# Side-chain replacements in a nanobody against dynein light chain roadblock

Target, dynein light chain roadblock from Amniota: QAEVEETLKRLQSQKGVQGIIVVNTEGIPIKSTMDNPTTTQYASLMHSFILKARSTVREIDPQNDLTFLRIRSKKNEIMVAPDKDYFLIVIQNPTE

Starting binder, a 112-residue nanobody: EVQLVESGGGLVQAGGSLRLSCVASGITDPAIIQAWYRQPPGNERDWVATILASLTLYADSVKGRFTVSRDNAKNTLYLQMNSLEPEDTATYYCWDIINQIWGQGTLVTVSS

Folding the sequences together gives this model.
């Protein structure tokens, strides 16, 4: 939708945002502000990781489900928000 | 099913302040991208602010005056509006990117 695209443009223009990738439920990138090799790498790795994170949450408590994943490292923060039809990956600099 | 309900609108004099709330019912991810839009009378809906976790973005016309925030425990998105101007008069809507749904809006009228 137009609002989603406008939101991606606004987020990418923010200082500290390295990239934004929208991935379908099968792990295939459908929108990206990053180059193709980087997009493919993040989409594949984060899709695998979020599936494992989701199963881990459900194994600990079958009544629970993963809603958000945040990975903070020395050089960046990766945020993954799952959805029924997509998941959204945002890569940004760490907050100082 | 997710529903969004805005509240906190009303009549305020120029220079005043108002805080809008958008309460989400249903299952809402606390890290979801959510936004405020506004529709001035007789005009199209304009973007106001967006929040994703700790990242916030603002339209130039409201930067420095408006603050978007979220209380994840309450599933509530806020818009703190300071130094209000008559040009801020509009129906304010919240929007959720994950579910691609709009709230019904809350009217803010700023009088001179």
């Amino acid at each position: 939708q137009a609002e989603v695209e406008e939101t991606l443009k606004r987020l990418q223009s923010q200082k500290g945002v390295q990239g934004i990738i929208v991935v379908n439920t099968e792990g295939i990138p459908i929108k990206s502000t990053m180059d193709n090799p980087t997009t493919t790498q993040y989409a594949s790795l984060m899709h695998s990781f979020i599936l494992k994170a989701r199963s881990t949450v459900r194994e600990i408590d079958p009544q629970n489900d993963l809603t958000f994943l945040r990975i903070r490292s020395k050089k960046n923060e990766i945020m993954v928000a799952p959805d029924k039809d997509y998941f959204l990956i945002v890569i940004q600099n760490p907050t100082e | 099913e997710v529903q969004l309900v805005e509240s906190g609108g009303g009549l305020v004099q120029a220079g005043g302040s108002l805080r809008l709330s958008c309460v989400a019912s249903g299952i809402t991810d606390p890290a979801i991208i959510q936004a405020w839009y506004r529709q001035p009378p007789g005009n199209e809906r304009d973007w106001v602010a967006t929040i994703l976790a700790s990242l916030t973005l603002y339209a130039d016309s409201v930067k420095g005056r408006f603050t978007v925030s979220r209380d994840n425990a309450k599933n509530t998105l806020y818009l703190q509006m300071n130094s209000l101007e008559p040009e801020d008069t509009a129906t304010y809507y919240c929007w959720d990117i994950i579910n691609q749904i709009w709230g019904q809006g809350t009217l803010v009228t700023v009088s001179s």

Residues are numbered sequentially along each chain, not by an antibody scheme. The site combined a target helix, bearing E3, V4, T7, L8, R10 and L11, with strands bearing V22, R70, M79, A81, D83, L88 and V90. Loops supplied Q14, T67, F68 and K84. The nanobody met this surface with its three CDR loops and part of its framework.

All structures and binding outcomes here were computed, not measured. Each variant was built on, and compared with, the best design so far, called the template. Replacements always refer to the binder.

## P30D + T56L + L57E

In CDR1, P30 grazed target T67. In CDR2, T56 had no stable contact, while L57 lay against target R10, L11 and Q14. Predicted binding moved downward, and the template was kept.

The variant had no reliable pose. A carboxylate at position 57 may have been costly to bury beside target L11, but the replacements could not be judged separately.

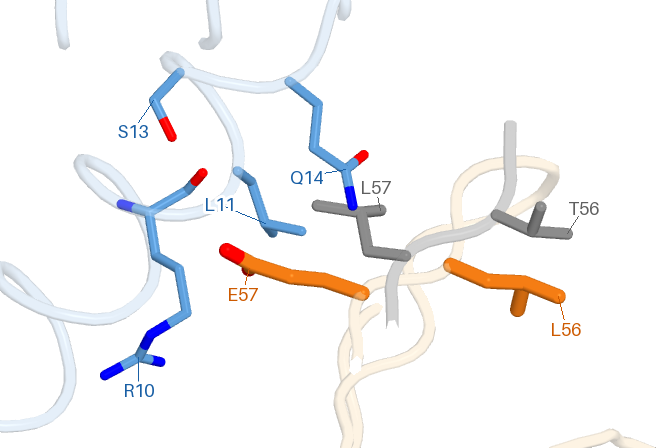
L57E and T56L near target R10, L11, S13 and Q14, with old side chains in gray, new ones in orange and target residues in blue. Here and below, any dashes link polar atoms that lie close in one sampled model; only those that persist from model to model count as bonds in the text.

## I97F

I97, in CDR3, rested on V4 and T7 of the target helix. Binding was expected to be stronger with phenylalanine, and this variant became the template.

F97 kept those contacts and also reached target L8 and V22. The larger ring probably filled hydrophobic space between helix and strand that isoleucine had left open.

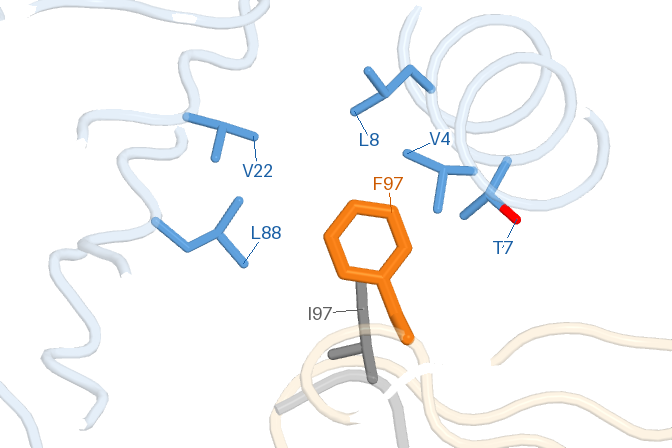
I97F with target V4, T7, L8, V22 and L88.

## P30D

In the new template, P30 of CDR1 packed against target T67. Introducing P30D alone left predicted affinity about the same, and it was not retained.

D30 only brushed T67, so the proline's contact apparently mattered little. This pointed to T56L or L57E as the earlier liability, although the template had since changed.

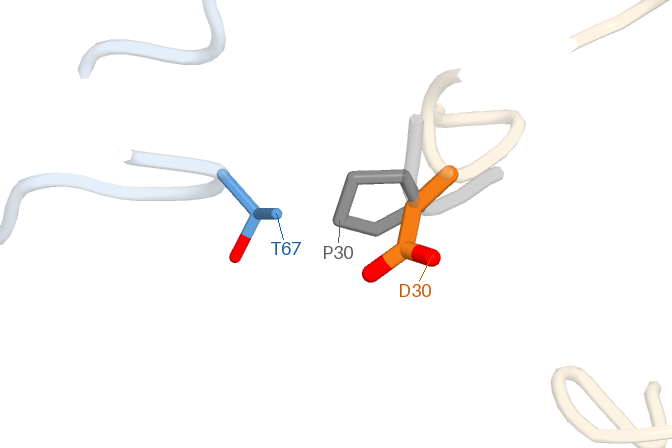
P30D beside target T67.

## I32F + N99R

I32, in CDR1, touched target F68, A81 and L88, whereas N99, in CDR3, had no lasting partner. The predicted verdict was improved binding, and both replacements were carried forward.

F32 extended its packing to target V90, and R99 formed a salt bridge with target D83. Broader nonpolar contact or charge pairing could each have accounted for the gain.

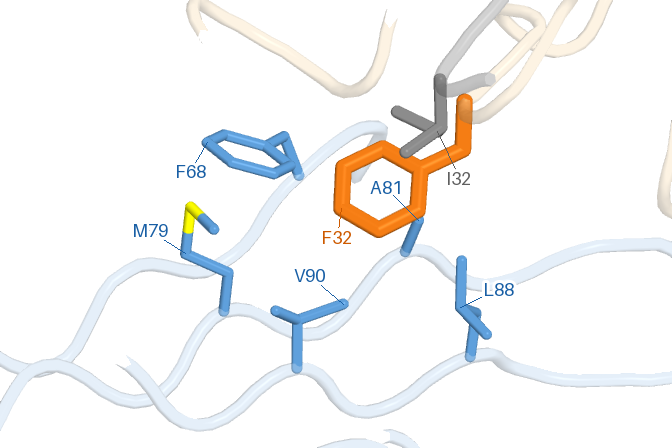
I32F with target F68, M79, A81, L88 and V90.

## A53L

A53, in CDR2, scarcely reached target R70 and M79. The A53L complex was predicted to bind more tightly than the template and took its place.

L53 settled against target F68 and M79. Leucine likely covered a hydrophobic patch that alanine's methyl group was too short to reach.

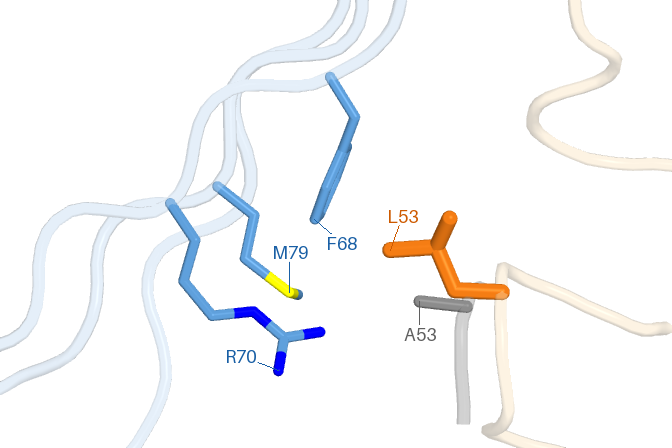
A53L with target F68, R70 and M79.

## D29S + P30R + L53F

In CDR1, D29 lay against the like-charged target D83, which P30 now grazed. In CDR2, L53 packed on target F68 and M79. The predicted direction of binding was upward, and all three replacements entered the template.

S29 lightly touched target P82, D83 and K84, and R30 rested on T67. F53 contacted target M79 and V90, while binder F32 lost touch with L88. Relief of charge repulsion was a plausible benefit, as was the larger ring at 53, but neither was isolated.

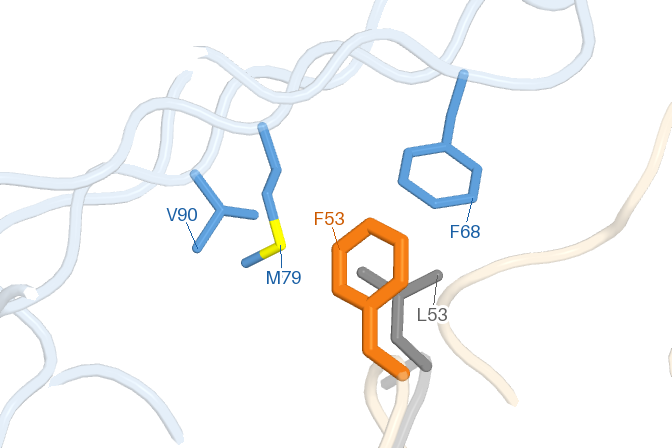
L53F with target F68, M79 and V90.

## T28S + S29D + F97H

In CDR1, T28 had no steady contact and S29 skimmed target P82, D83 and K84. F97, in CDR3, sat among target V4, T7, L8 and V22. This variant was expected to bind far more weakly than the template and was discarded.

No dependable pose emerged. Aspartate may have restored the repulsion with target D83, and histidine's polar ring probably suited the hydrophobic pocket poorly.

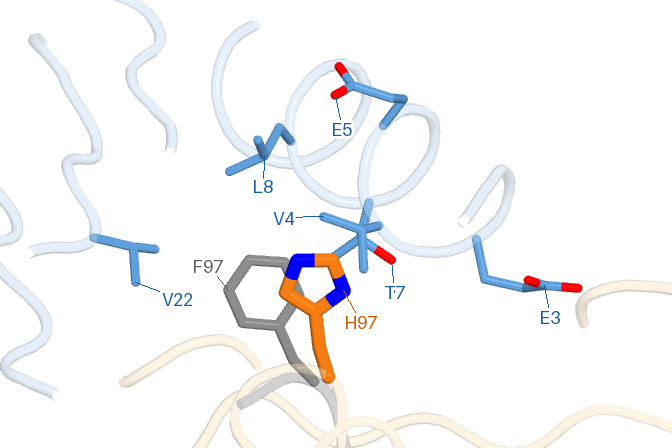
F97H, laid onto the template's pose, with target E3, V4, E5, T7, L8 and V22.

## I33N + F53L

I33, in CDR1, touched target L11 and L88, and F53, in CDR2, touched M79 and V90. Introducing I33N + F53L decreased predicted affinity, so the template stood.

N33 barely reached target T7, whereas L53 kept the ring's partners and added F68. Binder L52 gained target L88, but F32 lost A81 and L55 lost Q14. The lost hydrophobic packing at 33 seemed the likelier cause, although the smaller residue at 53 may have contributed.

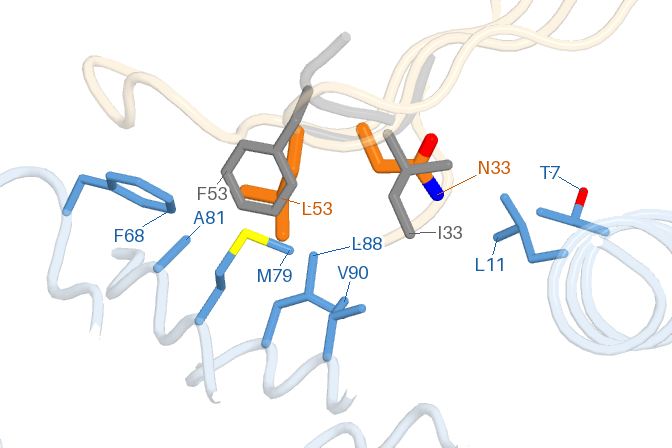
F53L and I33N with target T7, L11, F68, M79, A81, L88 and V90.

## W95N + F97E

Both positions lay in CDR3, with W95 covering target E3, V4 and T7, and F97 contacting V4, T7, L8 and V22. Predicted binding worsened greatly, and neither replacement was kept.

N95 had no stable contact, and E97 retained only T7. The pose shifted: among other changes, binder Y37 left target E3 to hydrogen-bond with R10, and L52 left L11. Exchanging both aromatic rings for polar groups probably removed the binder's anchor on the helix.

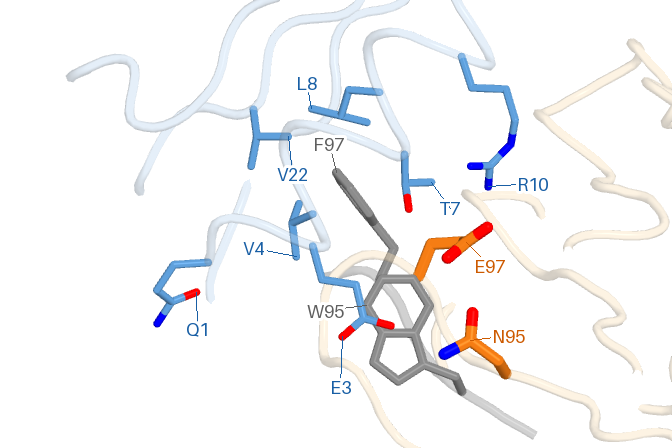
F97E and W95N with target Q1, E3, V4, T7, L8, R10 and V22.

## L52N + L55R

In CDR2, L52 lay against target L11 and V90, and L55 against Q14. The modelled complex bound much less tightly than the template, which was retained.

N52 kept L11 but lost V90. R55 still touched Q14 and gained packing and a hydrogen bond with target Q92. That bond may have been too little compensation for placing a polar amide on a hydrophobic surface.

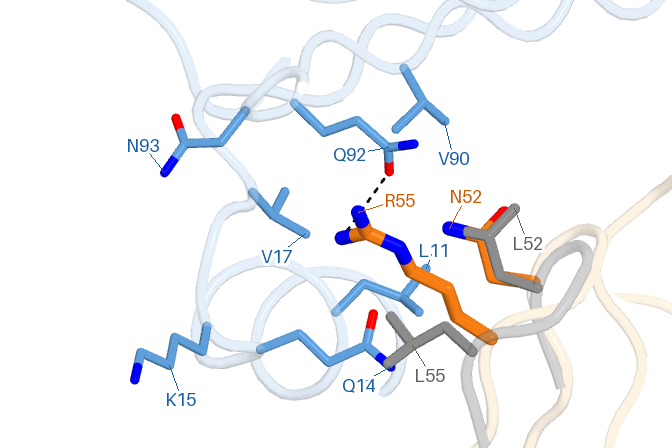
L55R and L52N with target L11, Q14, K15, V17, V90, Q92 and N93.

## F32S + I33N

In CDR1, F32 packed on target F68 and A81, and I33 on L11 and L88. Predicted binding went downward, and the pair was dropped.

S32 made no steady contact, and N33 held only L88. Binder I98 gained target L88, while L55 lost Q14 and W95 lost T7. Both variants containing I33N had now fared worse, suggesting a preference for a nonpolar residue there, though neither tested it alone.

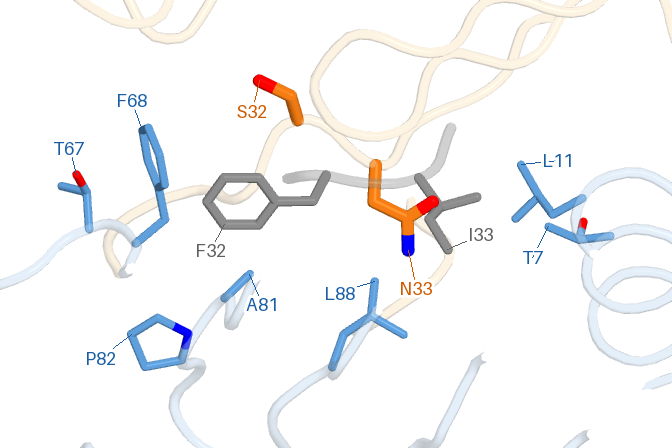
I33N and F32S with target T7, L11, T67, F68, A81, P82 and L88.

## F32A + L57A + I98L

F32 in CDR1 touched target F68 and A81, L57 in CDR2 touched R10, L11 and Q14, and I98 in CDR3 touched Y86. Binding was expected to be on par with the template, which stayed in place.

A32 lost contact, A57 kept only Q14, and binder L55 lost Q14. However, L98 reached target V22 and D83 as well as Y86, binder A31 met A81 and L88, and T50 met L11. These gains may have offset the losses, or the large side chains at 32 and 57 may have been dispensable.

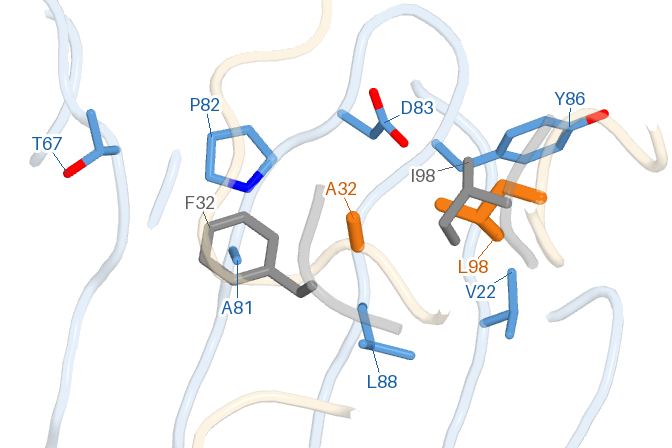
I98L and F32A with target V22, T67, A81, P82, D83, Y86 and L88.

## F32L

The template's F32 rested on target F68 and A81. Introducing leucine at this CDR1 position left predicted affinity essentially unchanged, and it was not adopted.

L32 kept both partners and added L88. Binder S29 hydrogen-bonded to the backbone of target P82, R30 moved from T67 to F68, and I98 reached V22. The phenyl ring evidently offered no special advantage here.

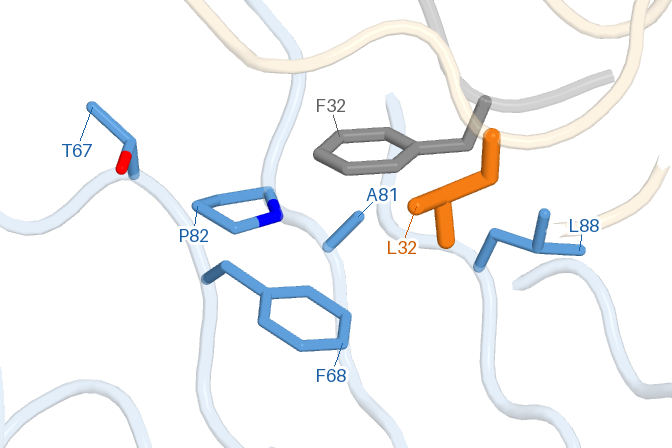
F32L with target T67, F68, A81, P82 and L88.

## F32H + I33L

Again in CDR1, F32 contacted target F68 and A81, and I33 contacted L11 and L88. The computed verdict was improved binding, and the pair joined the template.

H32 packed on target A81 and D83, hydrogen-bonded to the backbone of P82, and made a backbone hydrogen bond with D83. L33 lay on T7 and L11. Binder I98 and R99 gained target K84, while W95 lost T7. Histidine may have satisfied polar groups at the strand's end while leucine preserved nonpolar packing, but their shares were unresolved.

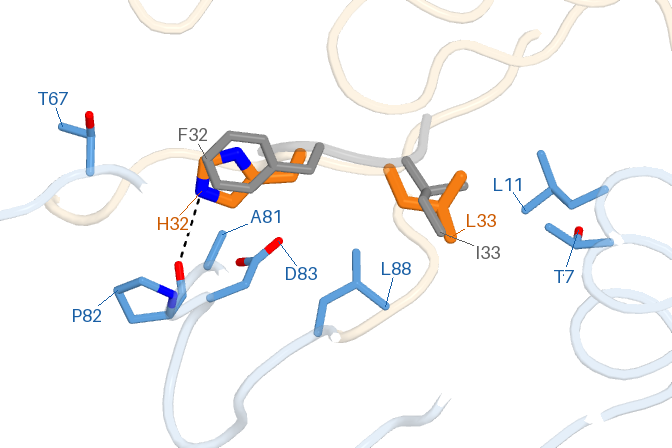
F32H and I33L with target T7, L11, T67, A81, P82, D83 and L88.

## S54E + I98S

S54, in CDR2, had no regular partner, while I98, in CDR3, touched target D83, K84 and Y86. The variant was predicted to bind more tightly and became the template.

E54 formed a salt bridge with target R70, and S98 kept only D83. Binder L55 reached target V17, and D96 came close to the like-charged D83. The salt bridge was the most evident explanation, though serine may also have suited its charged surroundings.

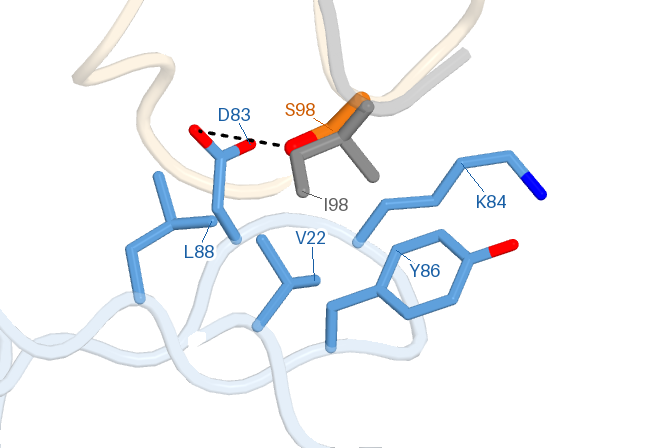
I98S with target V22, D83, K84, Y86 and L88.

## S29V + H32D + F53I

In CDR1, S29 grazed target K84, while H32 packed on A81 and D83 and, in this template, made backbone-mediated hydrogen bonds with T67 and D83. F53, in CDR2, spanned target F68, M79, A81 and V90. Predicted binding moved sharply downward, and the template was kept.

V29 had no stable contact, D32 retained only A81, and I53 only F68 and M79. Binder Y37 lost target E3 and R99 lost K84, although D96 moved away from D83. Lost hydrogen bonds, a new acid near target D83 and reduced packing at 53 could all have contributed.

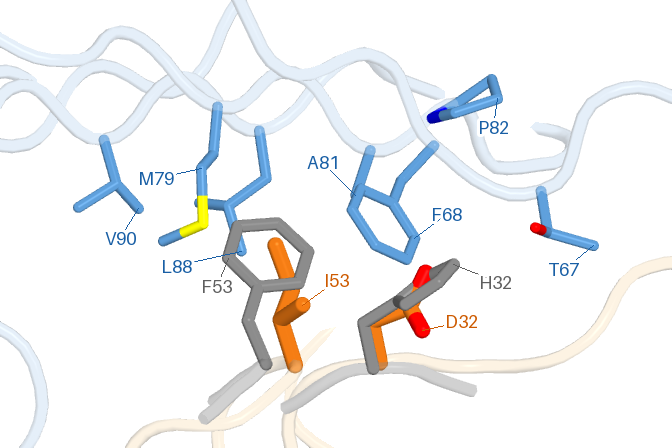
F53I and H32D with target T67, F68, M79, A81, P82, L88 and V90.

## The resulting design

The best design overall was the S54E + I98S variant: EVQLVESGGGLVQAGGSLRLSCVASGITSRAHLQAWYRQPPGNERDWVATILFELTLYADSVKGRFTVSRDNAKNTLYLQMNSLEPEDTATYYCWDFSRQIWGQGTLVTVSS

Relative to the start, it carried D29S + P30R + I32H + I33L + A53F + S54E + I97F + I98S + N99R. Its interface was modelled with confidence, and its predicted binding was far stronger.

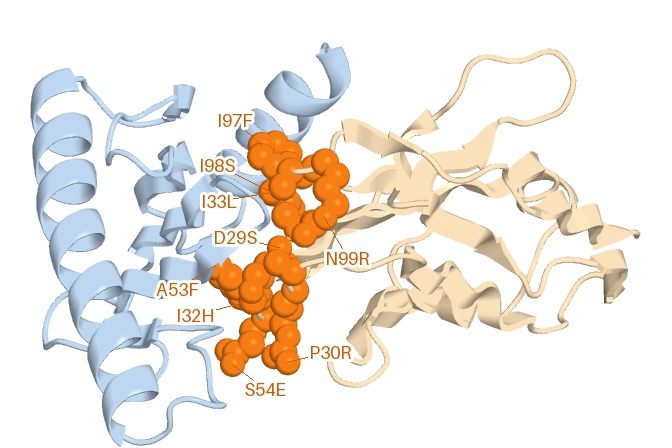
The whole final complex, with the target in pale blue, the binder in pale orange and side chains that differ from the start as orange spheres.

## What the predictions favored

The predictions favored a hydrophobic centre. The clearest evidence came from single replacements: phenylalanine at binder position 97, reaching target L8 and V22, and a large nonpolar residue at 53, covering F68 and M79. Combined replacements also supported keeping W95 on target E3 and V4, leucine or isoleucine at 33 against L11, and L52 between L11 and V90.

Around that centre, favored designs carried complementary polar groups, always introduced alongside other changes. Binder E54 paired with target R70, R99 paired with D83, and H32 hydrogen-bonded near D83. Positions 30, 57 and 98 appeared more tolerant, and 32 also accepted several nonpolar side chains.

The predictions argued against polar or charged residues at 33, 52, 95 and 97. They also suggested avoiding acids at 29 and 32, near target D83, and possibly at 57, although the best design tolerated D96 close to D83.